Side-chain swaps in a minibinder against a Fulvivirgaceae protein

The target is an integron-associated effector binding protein domain-containing protein from Fulvivirgaceae.

Target sequence: MEKITVQTPIQLVAKQVKTFPAGIGETFDHLANVLPHSMSRAYYGISWMEGEDIIYYAAAQQQHSEEIDQFALEPWTIESGDYLSITVLNWRSKTDSIKDVFHDLMQDKRIDDTKPCVEWYVSDYKMLCMIKLRDQ

Starting binder sequence: QSAFDAYEDRIPNESNPTVRRLLREAGGDVEAAAAEAVREMIRNGEFEGASEQFIFNLGRMYGLDSETAARVVEAVLAE

Here is the predicted structure of the unmutated complex.
Amino acid sequence: MEKITVQTPIQLVAKQVKTFPAGIGETFDHLANVLPHSMSRAYYGISWMEGEDIIYYAAAQQQHSEEIDQFALEPWTIESGDYLSITVLNWRSKTDSIKDVFHDLMQDKRIDDTKPCVEWYVSDYKMLCMIKLRDQ
Amino acid sequence: QSAFDAYEDRIPNESNPTVRRLLREAGGDVEAAAAEAVREMIRNGEFEGASEQFIFNLGRMYGLDSETAARVVEAVLAE
Repeated sequence: MEKITVQTPIQLVAKQVKTFPAGIGETFDHLANVLPHSMSRAYYGISWMEGEDIIYYAAAQQQHSEEIDQFALEPWTIESGDYLSITVLNWRSKTDSIKDVFHDLMQDKRIDDTKPCVEWYVSDYKMLCMIKLRDQ
Repeated sequence: QSAFDAYEDRIPNESNPTVRRLLREAGGDVEAAAAEAVREMIRNGEFEGASEQFIFNLGRMYGLDSETAARVVEAVLAE
């Protein structure tokens, strides 16, 4: 586990994966197809529990405020501050481990359990699982 | 399930019209199509550098692993 700091809030444009866990890839593909400059954007998964259900959003870094209305997307902000993170290497072959990684993160008493699970897809090989720490 | 199940097959994203056009113009050569995508971005002033994220996204769109995508970008930048 590592502490990582988000220095400045990250503005996202997001779309809910209403068929979760099916349709995650299709939704990220939709973002990449409709957004201009899609190769210059970072991509994120945002999720939380509502009762027994998992709510999941596929998201991309926002470049212009107009994109919300232009592409019928929802705004989301990754707050600045400290996050507890676990790096998942070779994540494509370890898809079933991601929920176990978040389970481990959620055991740490320092996390803010009112904040969502954040997945940051950094590269073909590396992704970060992150949850915000409580403010002091 | 992986968030990017569709891209695990390492095939070009032909639902994207730019990918379709460049792949057709390159005669199906995915590396040549990806190289031309980078050249177009440079010509248009849209290229912001060969970050780890850009290389991943290029590979995702053109069905390339990151090592190959990085070589494509490096070759274009050396032109």

All structures and changes in binding described here are computed predictions rather than laboratory measurements.

What does N16G+D65E do to the starting binder? Both residues sit in loops, N16 grazing the target's A32 and N33, and D65 its D124. The variant ranks far worse and cannot be placed reliably on the target. Such light contacts do not explain so large a drop. The starting binder remains the parent sequence, on which each variant is built until one ranks better.

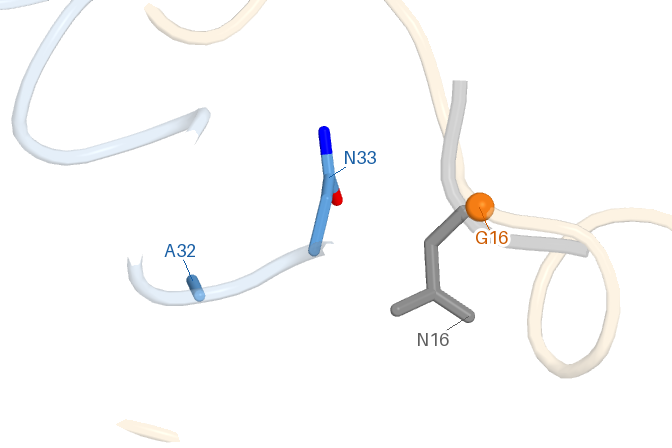
N16G laid onto the earlier pose, with the old residue in gray, the new one in orange and target residues A32 and N33 in blue. Only one of the repeated predictions is pictured each time, with dashes for its possible hydrogen bonds; some don't hold up in repeat predictions, and the text doesn't count them.

How does S2E+E46D+N57Q fare? Loop residues S2 and E46 touch the target's T95 and H37, respectively. N57, in binder helix 3, hydrogen-bonds to the target backbone at M39 and R41 and rests against M39 and Y43. The combination is predicted to bind worse, and its placement is uncertain. Glutamine's extra carbon may push the amide out of register with that backbone, though the other swaps could contribute.

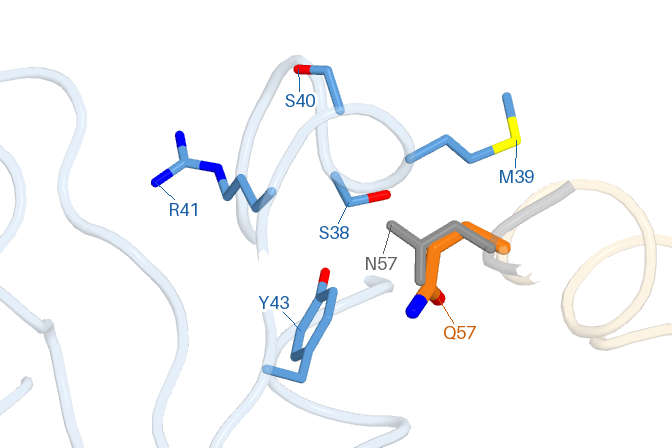
N57Q beside target residues M39, R41 and Y43.

What follows from E8F+G49E? Of these loop residues, E8 lies against the target's R92, while G49 has no lasting contact. The pair is predicted to be neutral and is not kept. F8 reaches the target's W91, R92 and T95, with a backbone hydrogen bond to R92, but binder Q53 loses its hydrogen bond to target W120, among other changes. The gains and losses may cancel.

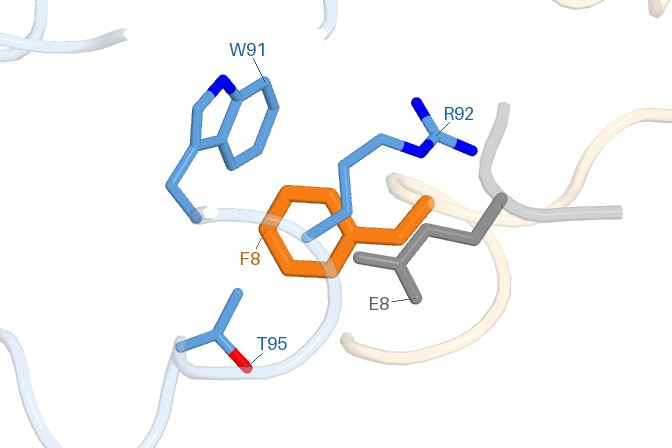
E8F with target residues W91, R92 and T95.

Where does A3V+F4D+R60Q rank? In the binder's opening loop, A3 touches the target's F28, and F4 its F28, W91 and Y121. R60, in helix 3, leans on target Y43. This variant ranks better and becomes the parent sequence. The binder shifts: V3 grazes target I24, D4 hydrogen-bonds to target T95 despite the like charge of nearby D96, and Q60 hydrogen-bonds to target R92. Binder N16 also gains a hydrogen bond to target N33. A neutral amide plausibly suits the neighborhood of R92 better than another arginine, but no swap can be credited alone.

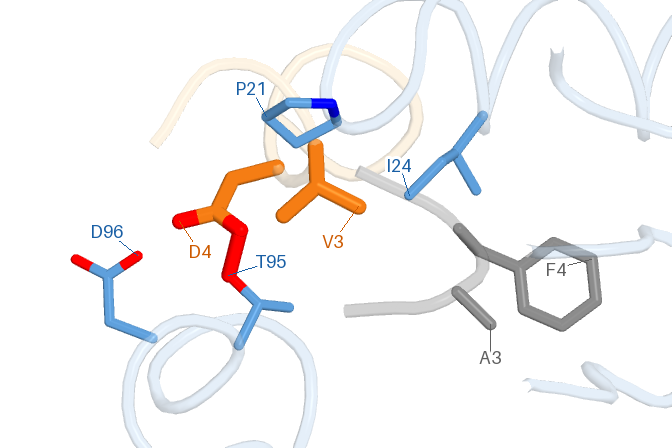
F4D and A3V near target residues I24, T95 and D96, with the old binder laid onto the new pose.

What happens with N57T+Q60L+M61I, all in helix 3? N57 hydrogen-bonds to the target backbone at M39 and R41, Q60 bonds to target R92, and M61 sits against target A32 and M39. The calculation strongly disfavors the variant and finds no dependable arrangement. Threonine is probably too short to reproduce asparagine's bonds, leucine's side chain cannot hydrogen-bond, and branched isoleucine may fit poorly where flexible methionine lay.

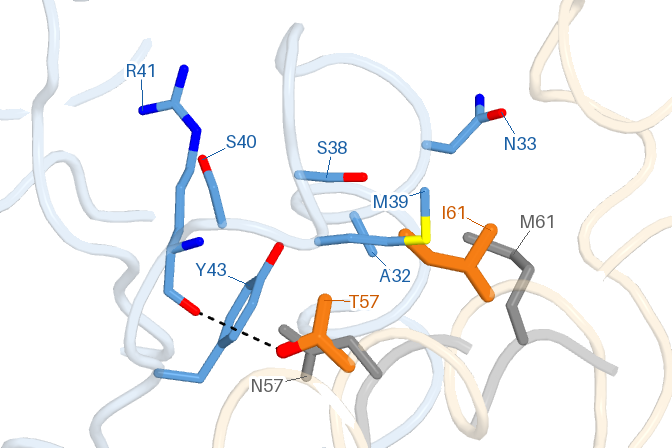
N57T and M61I with target residues A32, M39, R41 and Y43.

How does F54L+F56Y+M61R compare with the parent sequence? Along helix 3, F54 touches the target's M39, F56 its W91, Y121, S123 and D124, and M61 its A32 and M39. These swaps are predicted to be highly deleterious, leaving the binding mode unresolved. Shrinking one nonpolar side chain while adding a hydroxyl and a charge at two others may spoil the helix's fit.

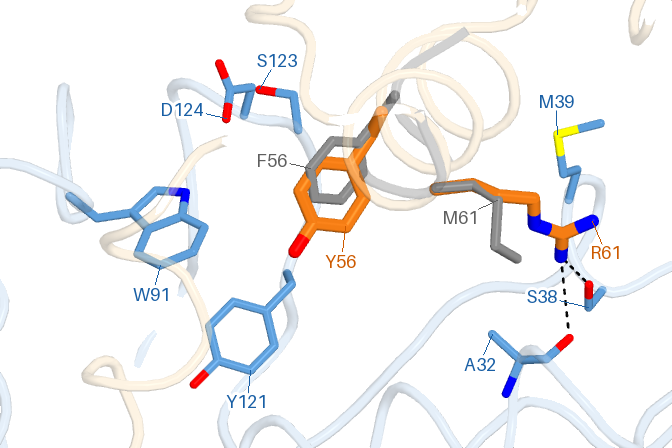
F56Y and M61R among target residues A32, M39, W91, Y121 and D124.

What is the effect of V3L+S66R? Loop residue V3 only brushes target I24, whereas S66, in helix 4, nestles against target D124 and makes a backbone hydrogen bond to it. The variant ranks far worse, with no trustworthy placement. Arginine could in principle pair with aspartate, but this close approach may leave room only for a small residue. The leucine may also share the blame.

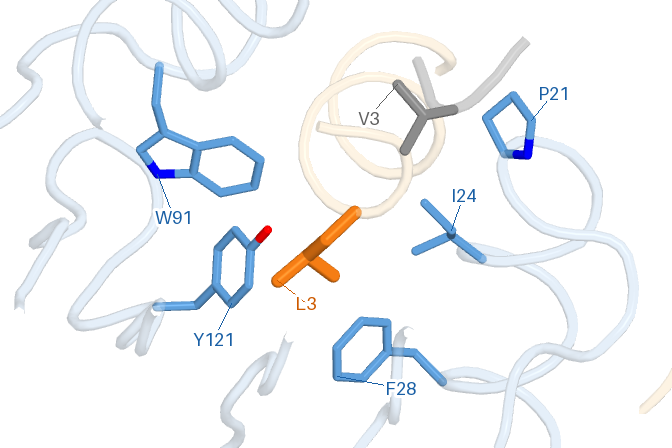
V3L laid onto the earlier pose near target residues P21, I24 and F28.

What does the calculation make of D5A+Q53Y? Loop residue D5 has no stable partner. Q53, in helix 3, touches the target's S40, R41 and A42 and hydrogen-bonds to the backbone of the latter two. The pair is favored and is carried forward. Y53 lies against target R41, A42 and V122 and hydrogen-bonds to W120, although binder E48 loses a bond to target S40. Tyrosine's broad ring and polar tip probably help it bridge two target segments, while removing the charge at position 5 may help too.

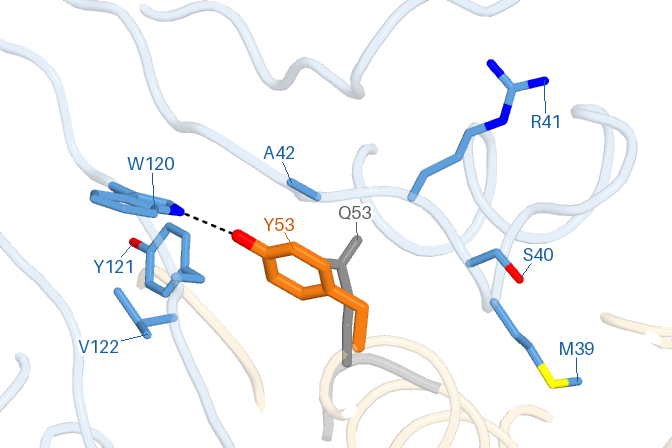
Q53Y with target residues R41, A42, W120 and V122.

How does the binder respond to A6Y+Y7F+N13L? Among these loop residues, A6 makes no regular contact, Y7 rests on target W91 and Y121, and N13 touches target D29 and hydrogen-bonds to N33. It is predicted to bind far worse. Y6 reaches the target's G25 and F28, and F7 adds its R92, but L13 keeps only the contact with D29. Binder N16 also stops packing against target N33, and E48 lets go of target H37. The added packing apparently cannot make up for the lost polar contacts.

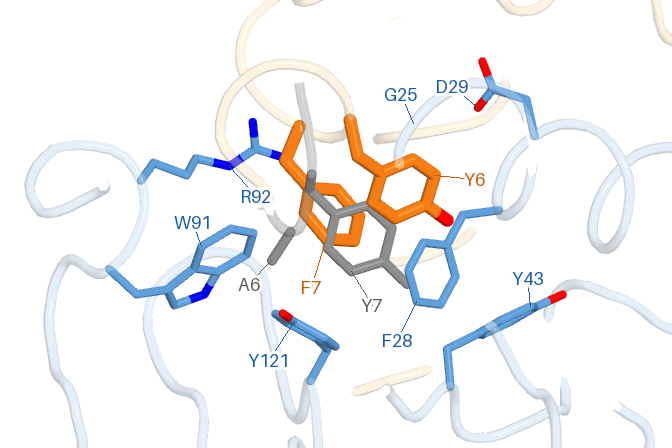
Y7F and A6Y with target residues G25, F28, W91, R92 and Y121.

What comes of V3L+E48T+L58H? V3 now skims target P21, loop residue E48 touches and hydrogen-bonds to target H37, and L58 in helix 3 presses on target M39. The set is predicted to be severely damaging, and no clear complex emerges. Threonine may fall short of H37, and polar histidine may suit M39 poorly. V3L appears in an earlier steep drop as well, but never alone.

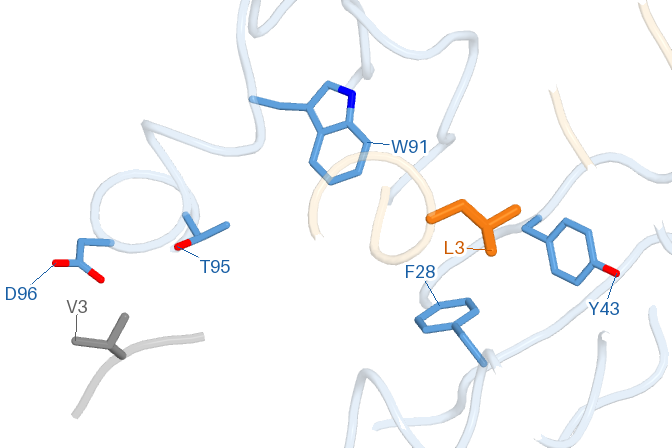
V3L laid onto the earlier pose near target residues F28, W91 and T95.

What does M61R do by itself? This helix 3 methionine lies against the target's A32 and M39. The swap ranks far worse, and the binder's position becomes uncertain. A charged group is probably unwelcome against these two nonpolar side chains. This swap could account for the earlier result with F54L+F56Y+M61R, so that variant says little about the other two.

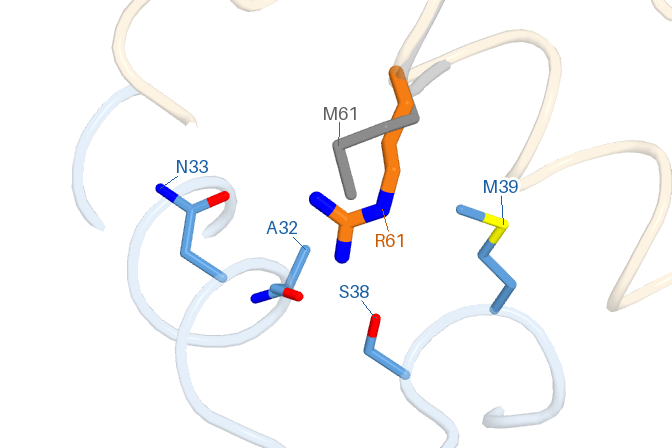
M61R laid onto the earlier pose beside target residues A32 and M39.

Where does R10W+F56W land? Loop residue R10 forms a salt bridge with target D124 while sitting near the like-charged R92, and F56 fits against target W91, Y121, S123 and D124. The pair is heavily disfavored by the calculation, with no convincing bound structure. Any relief of repulsion from R92 comes at the price of the salt bridge, and tryptophan may be too bulky at position 56.

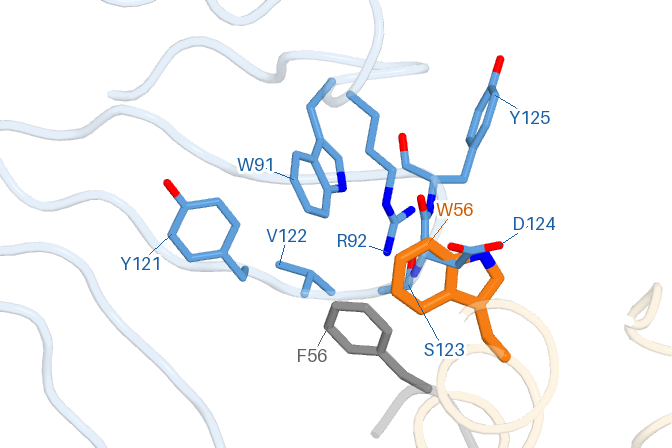
F56W laid onto the earlier pose among target residues W91, Y121, S123 and D124.

How does A6L+D9E+S66Y turn out? In the opening loop, A6 has no consistent partner and D9 lightly touches target R92, while S66 has its backbone hydrogen bond to target D124. Predicted binding is much worse, and the geometry is left in doubt. As with S66R, a large side chain may crowd D124, although neither variant tests position 66 in isolation.

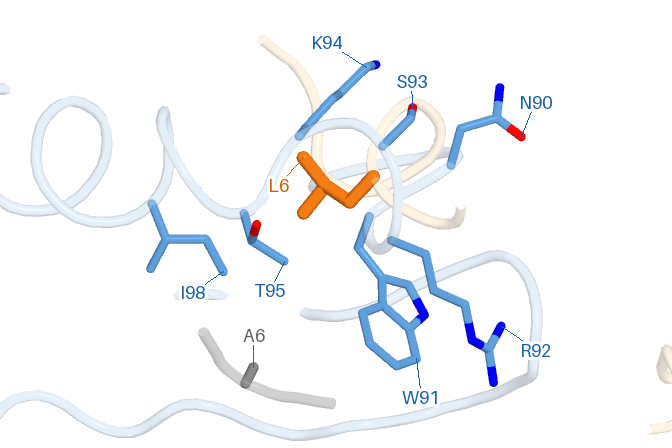
A6L laid onto the earlier pose near target residues W91, R92 and T95.

What about A5E+Y53Q? A5 makes no persistent contact, while Y53 touches the target's R41, A42 and V122 and hydrogen-bonds to W120. The variant ranks worse. Q53 retains R41 and A42 but loses V122 and W120, and a backbone-to-backbone hydrogen bond between binder F54 and target M39 disappears. This fits a bridging role for tyrosine, but an acid also returns to position 5, so the two effects remain entangled.

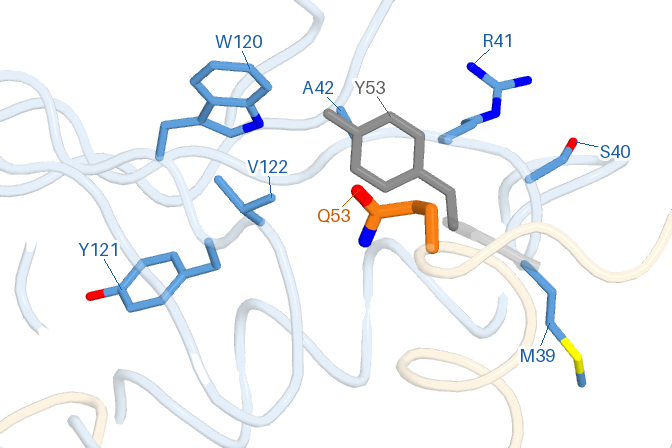
Y53Q with target residues M39, R41, A42, W120 and V122.

How does the single swap D65L rank? This loop aspartate makes only glancing contact with target D124. The swap is predicted to be strongly deleterious, with no reliable placement of the binder. The contacts do not explain this. Aspartate just before a helix often stabilizes its first turn, so D65 may support helix 4, a job that both leucine and the earlier glutamate would do less well.

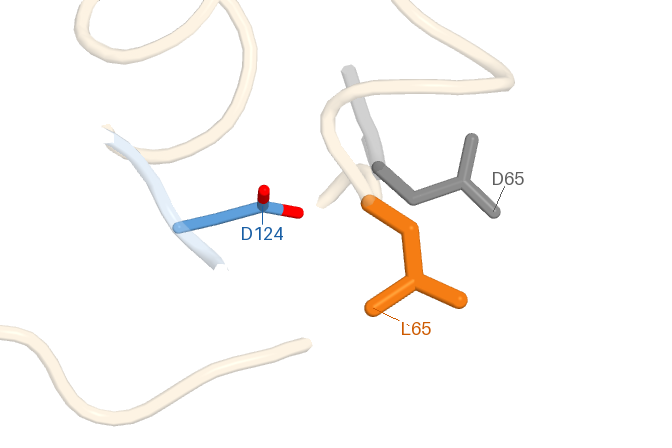
D65L beside target residue D124.

What results from A5S+F54Y+D65F? A5 has no settled contact, F54 rests on target M39 and shares a backbone hydrogen bond with it, and D65 brushes target D124. The variant ranks far below the parent sequence, and its binding mode is unclear. Given the result for D65L, losing the aspartate may be enough, so the tyrosine cannot be judged separately.

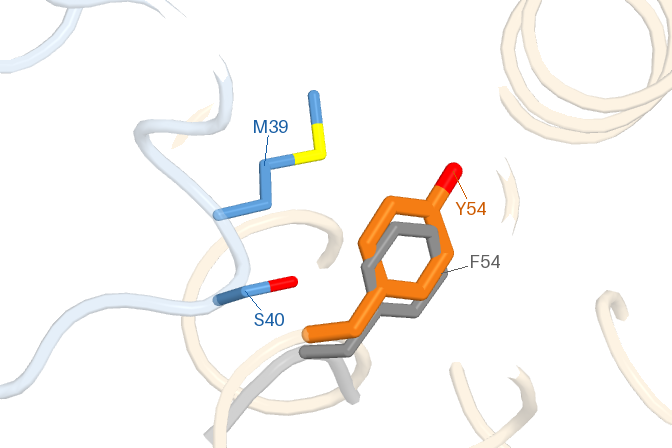
F54Y laid onto the earlier pose beside target residues M39 and S40.

What does Y7P do? The tyrosine, in the opening loop, lies against the target's W91 and Y121. The swap is predicted to be beneficial and is kept. P7 has no sustained contact with the target, and binder Y53 and M61 lose their packing against target V122 and M39, respectively. The contacts therefore offer no explanation for the gain. Proline restricts the backbone and may favor a loop shape that suits the rest of the interface.

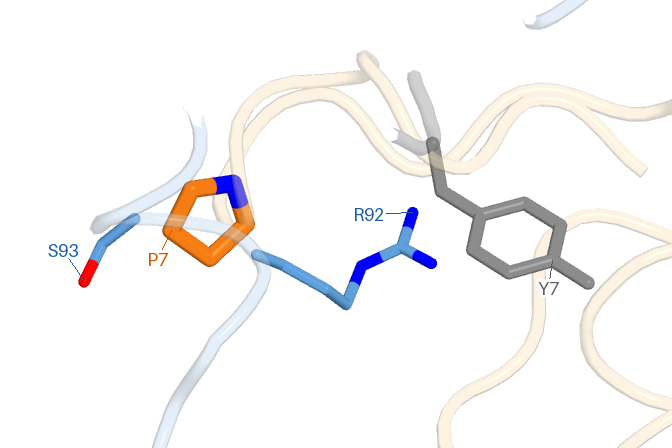
Y7P near target residues R92 and S93, with the old binder laid onto the new pose.

The best design overall carries A3V+F4D+D5A+Y7P+Q53Y+R60Q. It ranks far better than the starting binder, and its interface is predicted with confidence.

Final binder sequence: QSVDAAPEDRIPNESNPTVRRLLREAGGDVEAAAAEAVREMIRNGEFEGASEYFIFNLGQMYGLDSETAARVVEAVLAE

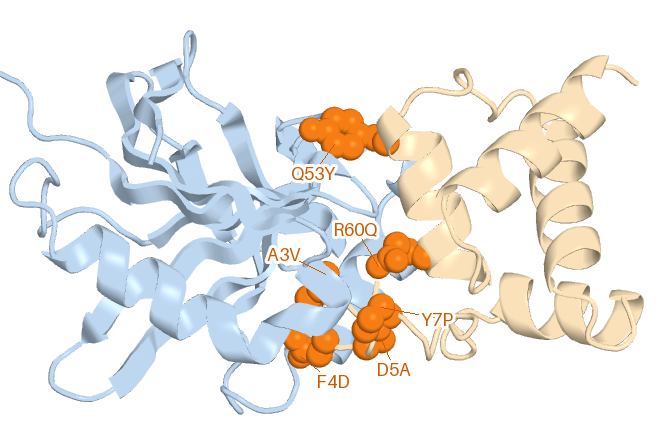
The final complex, with the target in pale blue, the binder in pale orange and side chains that differ from the start as orange spheres.

For this target, the predictions favor an interface built on binder helix 3. Nonpolar F54 and L58, joined by M41 from helix 2, gather around the target's M39, while M61 covers target A32 and F56 meets target W91 and the stretch from Y121 to D124. Hydrogen bonds accompany this packing: tyrosine at 53 reaches target W120, asparagine at 57 the target backbone at M39 and R41, and glutamine at 60 target R92.

Around that helix, the favored contacts are polar. Binder N13, S15 and N16 engage the target's N33, E46 and E48 its H37, and R10 and the small S66 its D124. Aspartate at 65 and proline at 7 are preferred despite having little or no contact with the target.

The clearest swaps to avoid are arginine at 61 and leucine at 65, each predicted to be damaging alone. Evidence from combined swaps, which is less certain, also argues against bulkier residues at 56 or 66, a change of length at 57, and the loss of polar contacts at 10, 13 or 48. Extra aromatic packing from the opening loop brings no predicted advantage in the variants that add it.